The target is a nucleotide kinase from a Bacteroidota bacterium, possibly a single domain of it.

Target sequence: MEAHPVFFITGETRSGKTTALRSVIGNLPDYTGRLKGWTTPALYERNRHTGYDLEFIGENHSLPFCRKEATEGWIKLGRFWFNPGTMQEGYGILGSATPETTSLIVIDEIGPFDLTGKLWGPFLNHRQTYAGIYLLLVVRTALLEKVWHQWHLSPLAIWDPAQEPEKEIRFLEILKSCIRSN

Starting minibinder sequence: MTAKQRRALFYYEFFLAFAEDFSKMPPRVLRRFGFSDETIELLKNVSELSDEELEAIVRRVFFGE

Predicted complex (target, then binder):
């Protein structure tokens, strides 16, 4: 089984990975109709981190993903309560992707719970469903090798925006050379 | 695979990953998510459900079948 091609944005917690991802997406205007997935902006209340939303690419649409505050009908994973309705929407988007309509699936972020088969891990387990579609995954540096080994991925580019901000242009060049425009 | 088939697979995997968590929710919450009263009763013993029963739940809740 050949390894599946992937792009990584990596770095430490709070190193600006989501901001960098938004910049990459913003520099892909001729490709927007062929991207599926989301960014995951952090939410703050009085300078305290309260949770995350999923912000869906190309839809001007966000949903509450998780919160530190206990919420009825949500699922507790670690320190956060996760919204199952938002997870259902995410899986709907992933299931809508085909090689004919989609060049790149973007998932912000793959973390420890995904590695244990929660959140988005089940999607990555089913390689046939994203065959022919490139992945862009946001992953903390400490988890990077675990992620690509677990799902048999082949990194085409790895970019740490905090350590190498100047490499955004090269990362975009490689990405554009692989994915199809609108 | 068709887009419908991919969604069915992913909704099935999503439900399997969190079936125990769903089984612990109050019935009113499960109804808002789309579970029928019959499905809510089945979830009381989620570990005893067959693969066929789990698949039927996914079809009813996530595809409206």
């Amino acid at each position: 089984m050949e390894a599946h091609p992937v792009f990584f944005i990596t770095g430490e917690t709070r190193s600006g990975k989501t901001t960098a991802l938004r910049s990459v997406i913003g520099n892909l205007p001729d490709y927007t109709g062929r991207l599926k997935g989301w960014t995951t902006p952090a939410l703050y209340e009085r300078n305290r981190h309260t949770g995350y939303d999923l912000e869906f690419i190309g839809e001007n649409h966000s949903l509450p993903f998780c919160r530190k505050e206990a919420t009825e009908g949500w699922i507790k994973l670690g320190r956060f309560w996760f919204n199952p309705g938002t997870m259902q929407e995410g899986y709907g988007i992933l299931g809508s992707a085909t090689p004919e309509t989609t060049s790149l699936i973007v998932i912000d972020e793959i973390g420890p719970f995904d590695l244990t088969g929660k959140l988005w891990g089940p999607f990555l387990n089913h390689r046939q469903t994203y065959a022919g579609i490139y992945l862009l995954l946001v992953v903390r540096t400490a988890l990077l090798e675990k992620v690509w080994h677990q799902w048999h991925l082949s990194p085409l580019a790895i970019w740490d925006p905090a350590q190498e901000p100047e490499k955004e242009i090269r990362f975009l060049e490689i990405l554009k050379s692989c994915i199809r425009s609108n | 695979m068709t887009a419908k088939q991919r969604r069915a697979l992913f909704y099935y995997e999503f439900f399997l990953a969190f079936a125990e968590d769903f089984s612990k929710m109050p019935p009113r919450v499960l109804r808002r998510f789309g579970f029928s009263d019959e499905t809510i009763e089945l979830l009381k013993n989620v570990s005893e459900l067959s693969d066929e029963e789990l698949e039927a739940i996914v079809r009813r809740v996530f595809f409206g079948e």

All structures and binding effects described here are computed predictions rather than measurements.

The first variant carries E13R. In the binder's first helix, Glu13 rests against the target's Pro122 and His126 and hydrogen-bonds to the histidine. Predicted binding falls sharply compared with the starting design. The variant cannot be placed on the target with confidence, perhaps because the longer, positively charged arginine cannot replace glutamate as the histidine's partner.

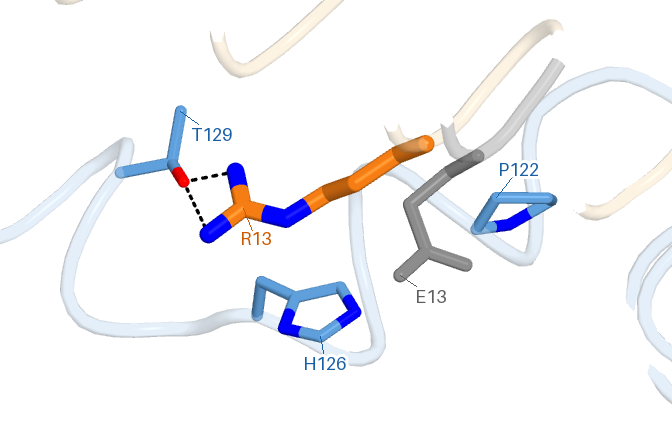
E13R near target Pro122, His126 and Thr129, with the old side chain gray, the new one orange and the target's residues blue. Each close-up shows one of several predicted models, with close polar atoms joined by dashes; the text goes by what most predictions agree on, which may be fewer bonds.

In F14Y+P26A, the binder's first-helix Phe14 lies against target Pro84, Met87 and Tyr91, while its loop residue Pro26 only grazes target Glu72. The prediction is a large loss of binding. Tyr14 still meets Met87 and Tyr91 and hydrogen-bonds to the backbone of Pro84, while Ala26 makes no lasting contact. Burying a hydroxyl or loosening the loop could be costly, but the contacts do not settle the cause.

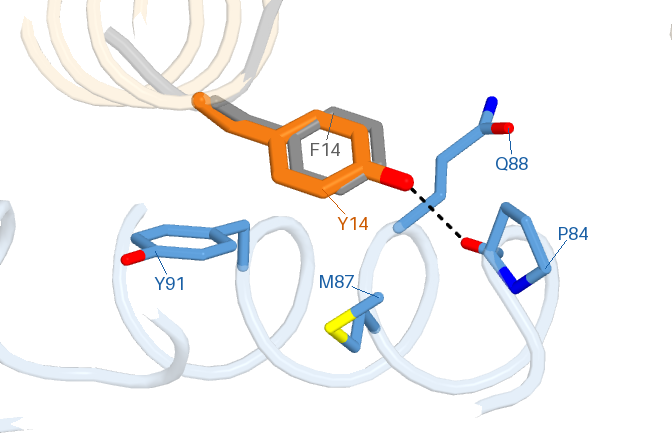
F14Y beside target Pro84, Met87, Gln88 and Tyr91.

R6Y+E13Q alters the first helix, where binder Arg6 touches target Gly95 and Thr98 and hydrogen-bonds to the backbone of Ala97, and binder Glu13 pairs with target His126. Modelled binding is severely impaired, and no reliable complex emerges. Tyrosine may be too rigid to replace arginine, or position 13 may need its negative charge.

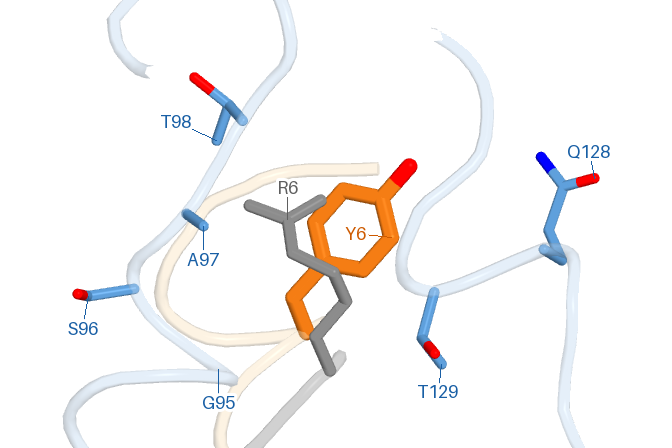
R6Y near target Gly95, Ala97, Thr98 and Thr129.

D21M replaces the binder's Asp21, which lies late in the first helix against Ile75 of a target strand. With this mutation, the predicted interaction is badly undermined. The variant has no dependable binding position. Methionine might seem a natural neighbor for isoleucine, but the target's Lys118 is also nearby and may favor an acidic side chain.

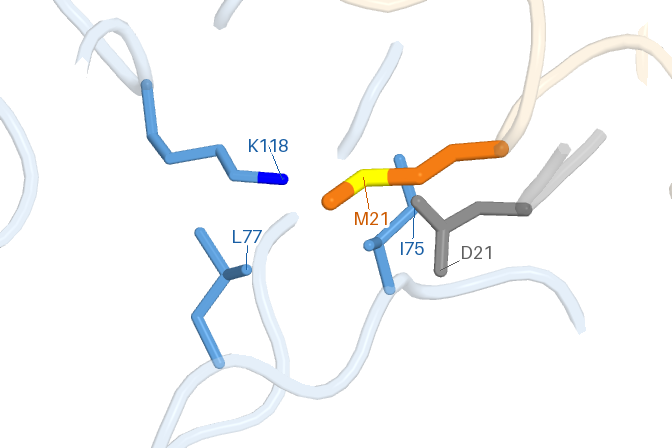
D21M near target Ile75, Leu77 and Lys118.

F22A+R28W changes binder Phe22, which contacts target Pro84, and second-helix Arg28, which forms a salt bridge with target Glu72. The parent sequence, still the starting design, is predicted to be much the better binder. The variant's placement is uncertain. It gives up both a hydrophobic ring and a charge pair, and either could account for the result.

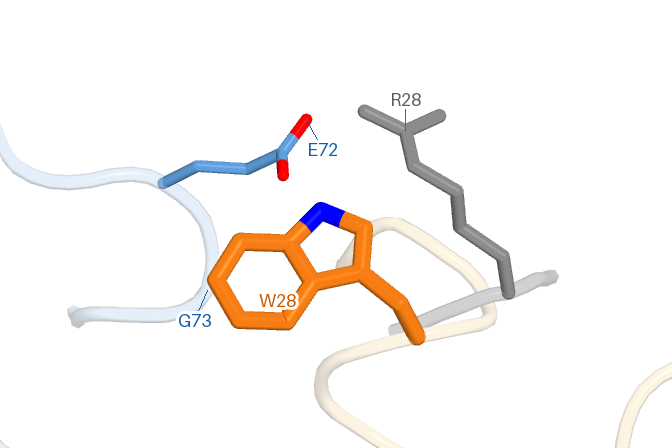
R28W near target Glu72 and Gly73, with the variant superimposed on the parent's pose.

F33S affects the binder's second helix, where Phe33 sits against target Pro84. This variant is expected to lose affinity. Ser33 only brushes target Gln88, and binder Phe62 loses its own contact with that glutamine, although binder Phe22 gains one with target Ile75. Serine is probably too small to cover the proline as the ring does.

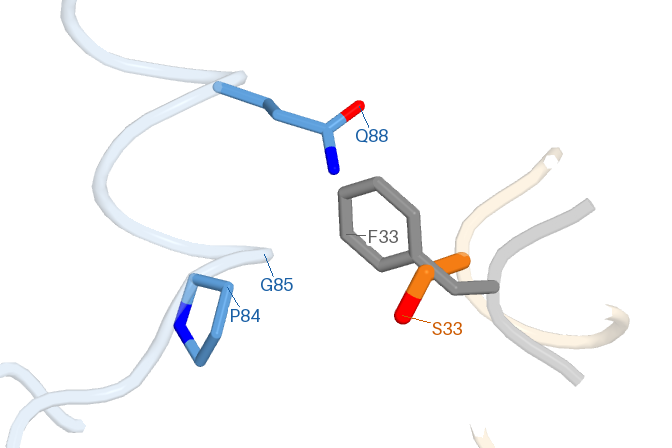
F33S beside target Pro84, Gly85 and Gln88.

A3S+A17D replaces two first-helix alanines. Binder Ala3 skims target Gly95 and Ser96, and binder Ala17 hydrogen-bonds through its backbone to target Lys118. Computed binding drops steeply, with no trustworthy pose. Aspartate may crowd a close approach to the target, and both new residues favor helices less than alanine does, but their effects cannot be separated.

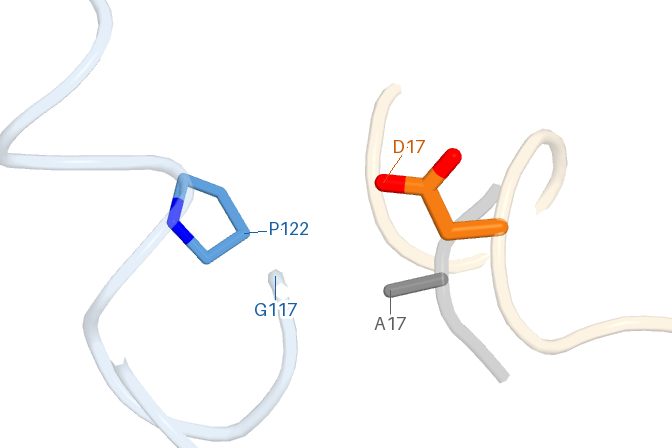
A17D near target Gly117 and Pro122, with the variant superimposed on the parent's pose.

F10L changes the binder's Phe10, which projects from the first helix into a largely hydrophobic patch formed by target Tyr91, Leu94, Gly95, Phe123 and Thr129. The prediction is a large gain in binding, and this variant becomes the parent sequence. Leu10 keeps all these partners except Gly95. Binder Arg6 gains a hydrogen bond to the backbone of target Thr129, binder Phe14 reaches target Gln88, and binder Asp21 forms a salt bridge with target Lys118, while binder Phe18 leaves target Leu77. The smaller, still hydrophobic side chain may let the whole helix settle more comfortably.

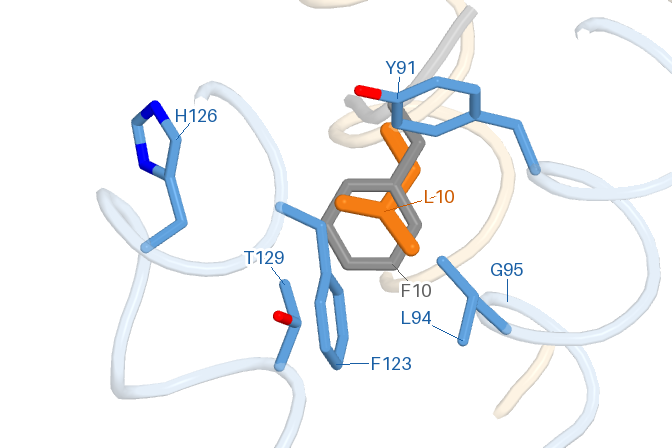
F10L among target Tyr91, Leu94, Gly95, Phe123 and Thr129.

L10K+F33M replaces binder Leu10 in that patch and binder Phe33, which now touches target Pro84 and Gln88. Predicted binding is greatly impaired, and the variant finds no convincing position. Burying lysine's charge among hydrophobic residues is a plausible cause, though the missing ring at position 33 may contribute.

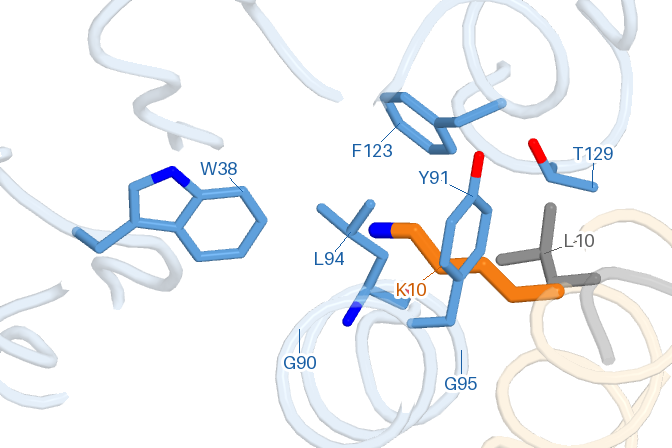
L10K among target Tyr91, Leu94, Phe123 and Thr129, with the variant superimposed on the parent's pose.

In A3I+F62M, binder Ala3 lightly touches target Gly95 and Thr98, and Phe62 in the binder's fourth helix leans on target Gln88. Once these mutations are made, the modelled interaction weakens. Ile3 sits against Thr98, but Met62 has no consistent contact with the target. The lost aromatic contact may outweigh the added packing, or isoleucine may itself fit poorly.

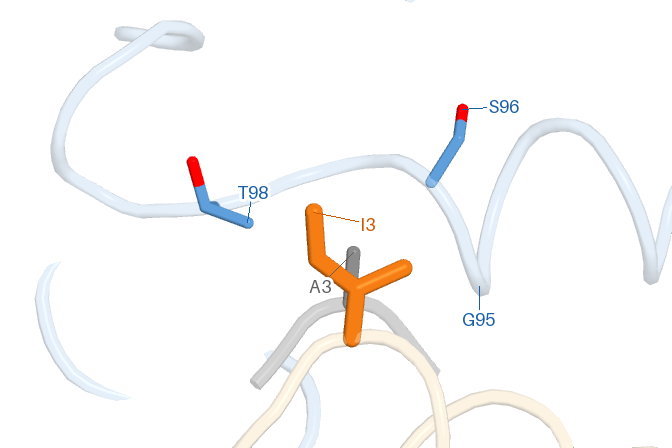
A3I beside target Gly95, Ser96 and Thr98.

M25F+F33E changes the binder's loop residue Met25, which contacts target Gly73 and Ile75, along with binder Phe33 over target Pro84 and Gln88. Of the two sequences, the parent is predicted to bind far better. No confident complex is obtained for the variant. A stiff ring in the loop, a charge against the proline, or both may be responsible.

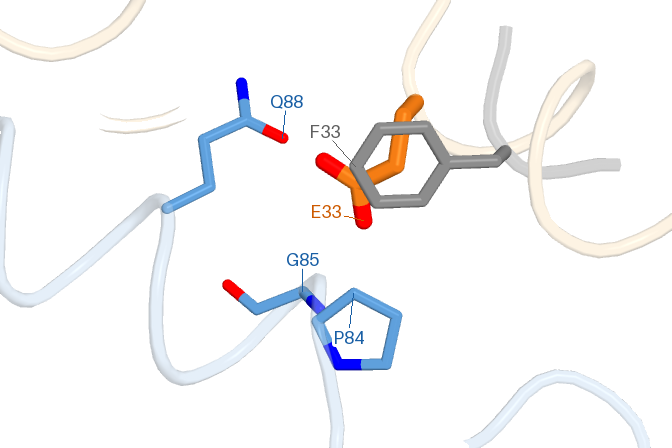
F33E near target Pro84, Gly85 and Gln88, with the variant superimposed on the parent's pose.

R6T+L42K combines an interface mutation with a remote one. Binder Arg6 touches target Gly95, Thr98 and Thr129 and hydrogen-bonds to the backbones of Ala97 and Thr129, whereas Leu42 in the binder's third helix has no stable target contact. The variant is expected to gain affinity, and it becomes the parent sequence, retaining F10L. Thr6 contacts Gly95 and Thr129 without those hydrogen bonds, and Lys42 stays off the interface. Binder Val29 now reaches target Gly73, and binder Phe33 reaches target Gly85. Compact threonine may allow a closer fit, or lysine may act indirectly through the binder's fold, so neither can be credited alone.

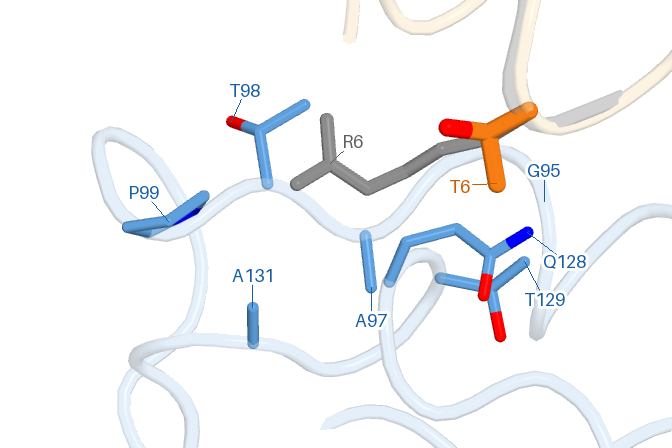
R6T near target Gly95, Ala97, Thr98 and Thr129.

M25F is next made by itself, with binder Met25 now lying across target Gly73, Ile75 and Pro84. Predicted binding declines sharply. Phe25 keeps Ile75 and Pro84 but loses Gly73. The binder's Arg7, Pro26 and Val29 gain contacts, but its Leu9 parts from target Gln128 and Thr129 and its Phe14 from target Gln88. Such distant changes suggest that the rigid ring shifts the binder, whereas flexible methionine adapts to the surface.

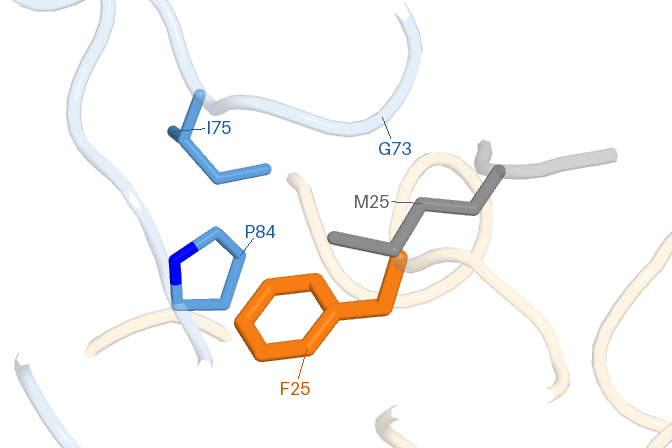
M25F beside target Gly73, Ile75 and Pro84.

T6R+M25F pairs the same replacement of binder Met25 with a reversal of binder Thr6, which touches target Gly95 and Thr129. The computed result is a large loss of binding. Arg6 contacts target Gly95 and Thr98 and hydrogen-bonds to the backbones of Gln128 and Thr129, while Phe25 again misses Gly73. Binder Tyr11 gains a hydrogen bond to target Gln88, but binder Phe22 leaves target Pro84 and binder Arg28 loses its salt bridge to target Glu72. Since M25F alone is so damaging, this shows only that arginine does not rescue it.

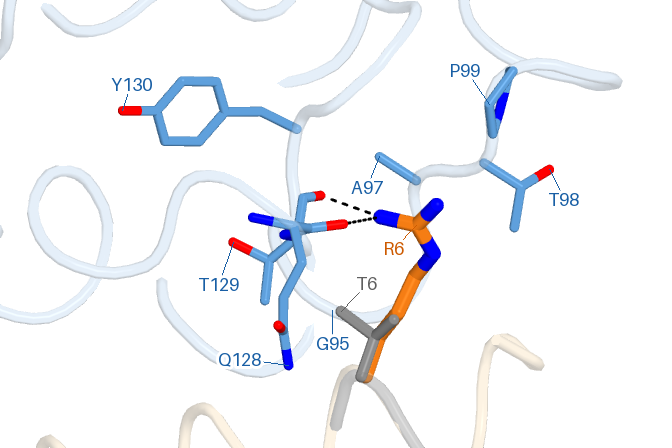
T6R near target Gly95, Thr98, Gln128 and Thr129.

F33M on its own replaces the binder ring that now spans target Pro84, Gly85 and Gln88. Modelled binding is impaired. Met33 retains only Pro84. Taken with the serine variant, this suggests that the site prefers a broad, flat side chain and that hydrophobicity alone is insufficient.

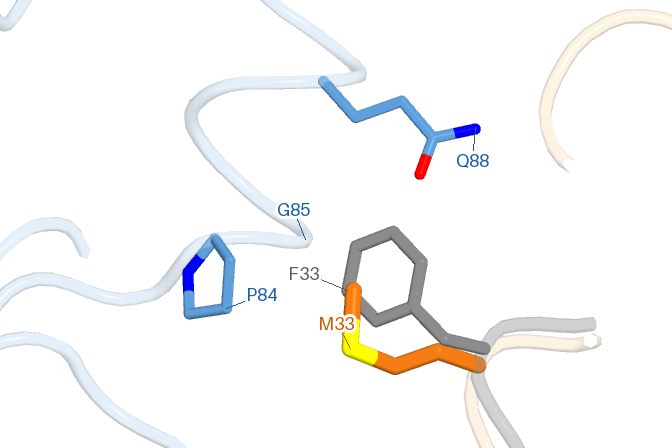
F33M beside target Pro84, Gly85 and Gln88.

The best design carries R6T+F10L+L42K. It has a confidently modelled interface and is predicted to bind far better than the starting design.

Final sequence: MTAKQTRALLYYEFFLAFAEDFSKMPPRVLRRFGFSDETIEKLKNVSELSDEELEAIVRRVFFGE

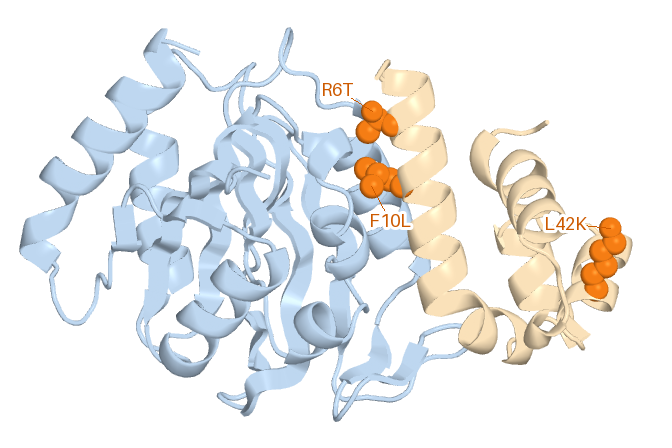
The final complex, with the target pale blue, the binder pale orange and the side chains that differ from the start shown as orange spheres.

The predictions favor a binder whose first helix lays hydrophobic side chains along the target's helix from Pro84 to Gly95. Binder position 10 does best with leucine, rather than the bulkier phenylalanine, against target Tyr91, Leu94, Phe123 and Thr129. The binder's Tyr11, Phe14, Phe18 and Phe22 continue this surface, although none is tested alone. Near target Pro84, the predictions prefer flexible methionine at binder position 25 and an aromatic ring at 33.

Among polar residues, they favor keeping binder Glu13 against target His126 and binder Asp21 near target Ile75 and Lys118. Evidence for the binder's small Ala17, its Arg28 salt bridge to target Glu72, its Phe62 against target Gln88, and the pairing of Thr6 with Lys42 comes only from combined mutations. In the binder, the changes to avoid are arginine at 13, methionine at 21, phenylalanine at 25, serine or methionine at 33, and probably any charge buried in the hydrophobic face.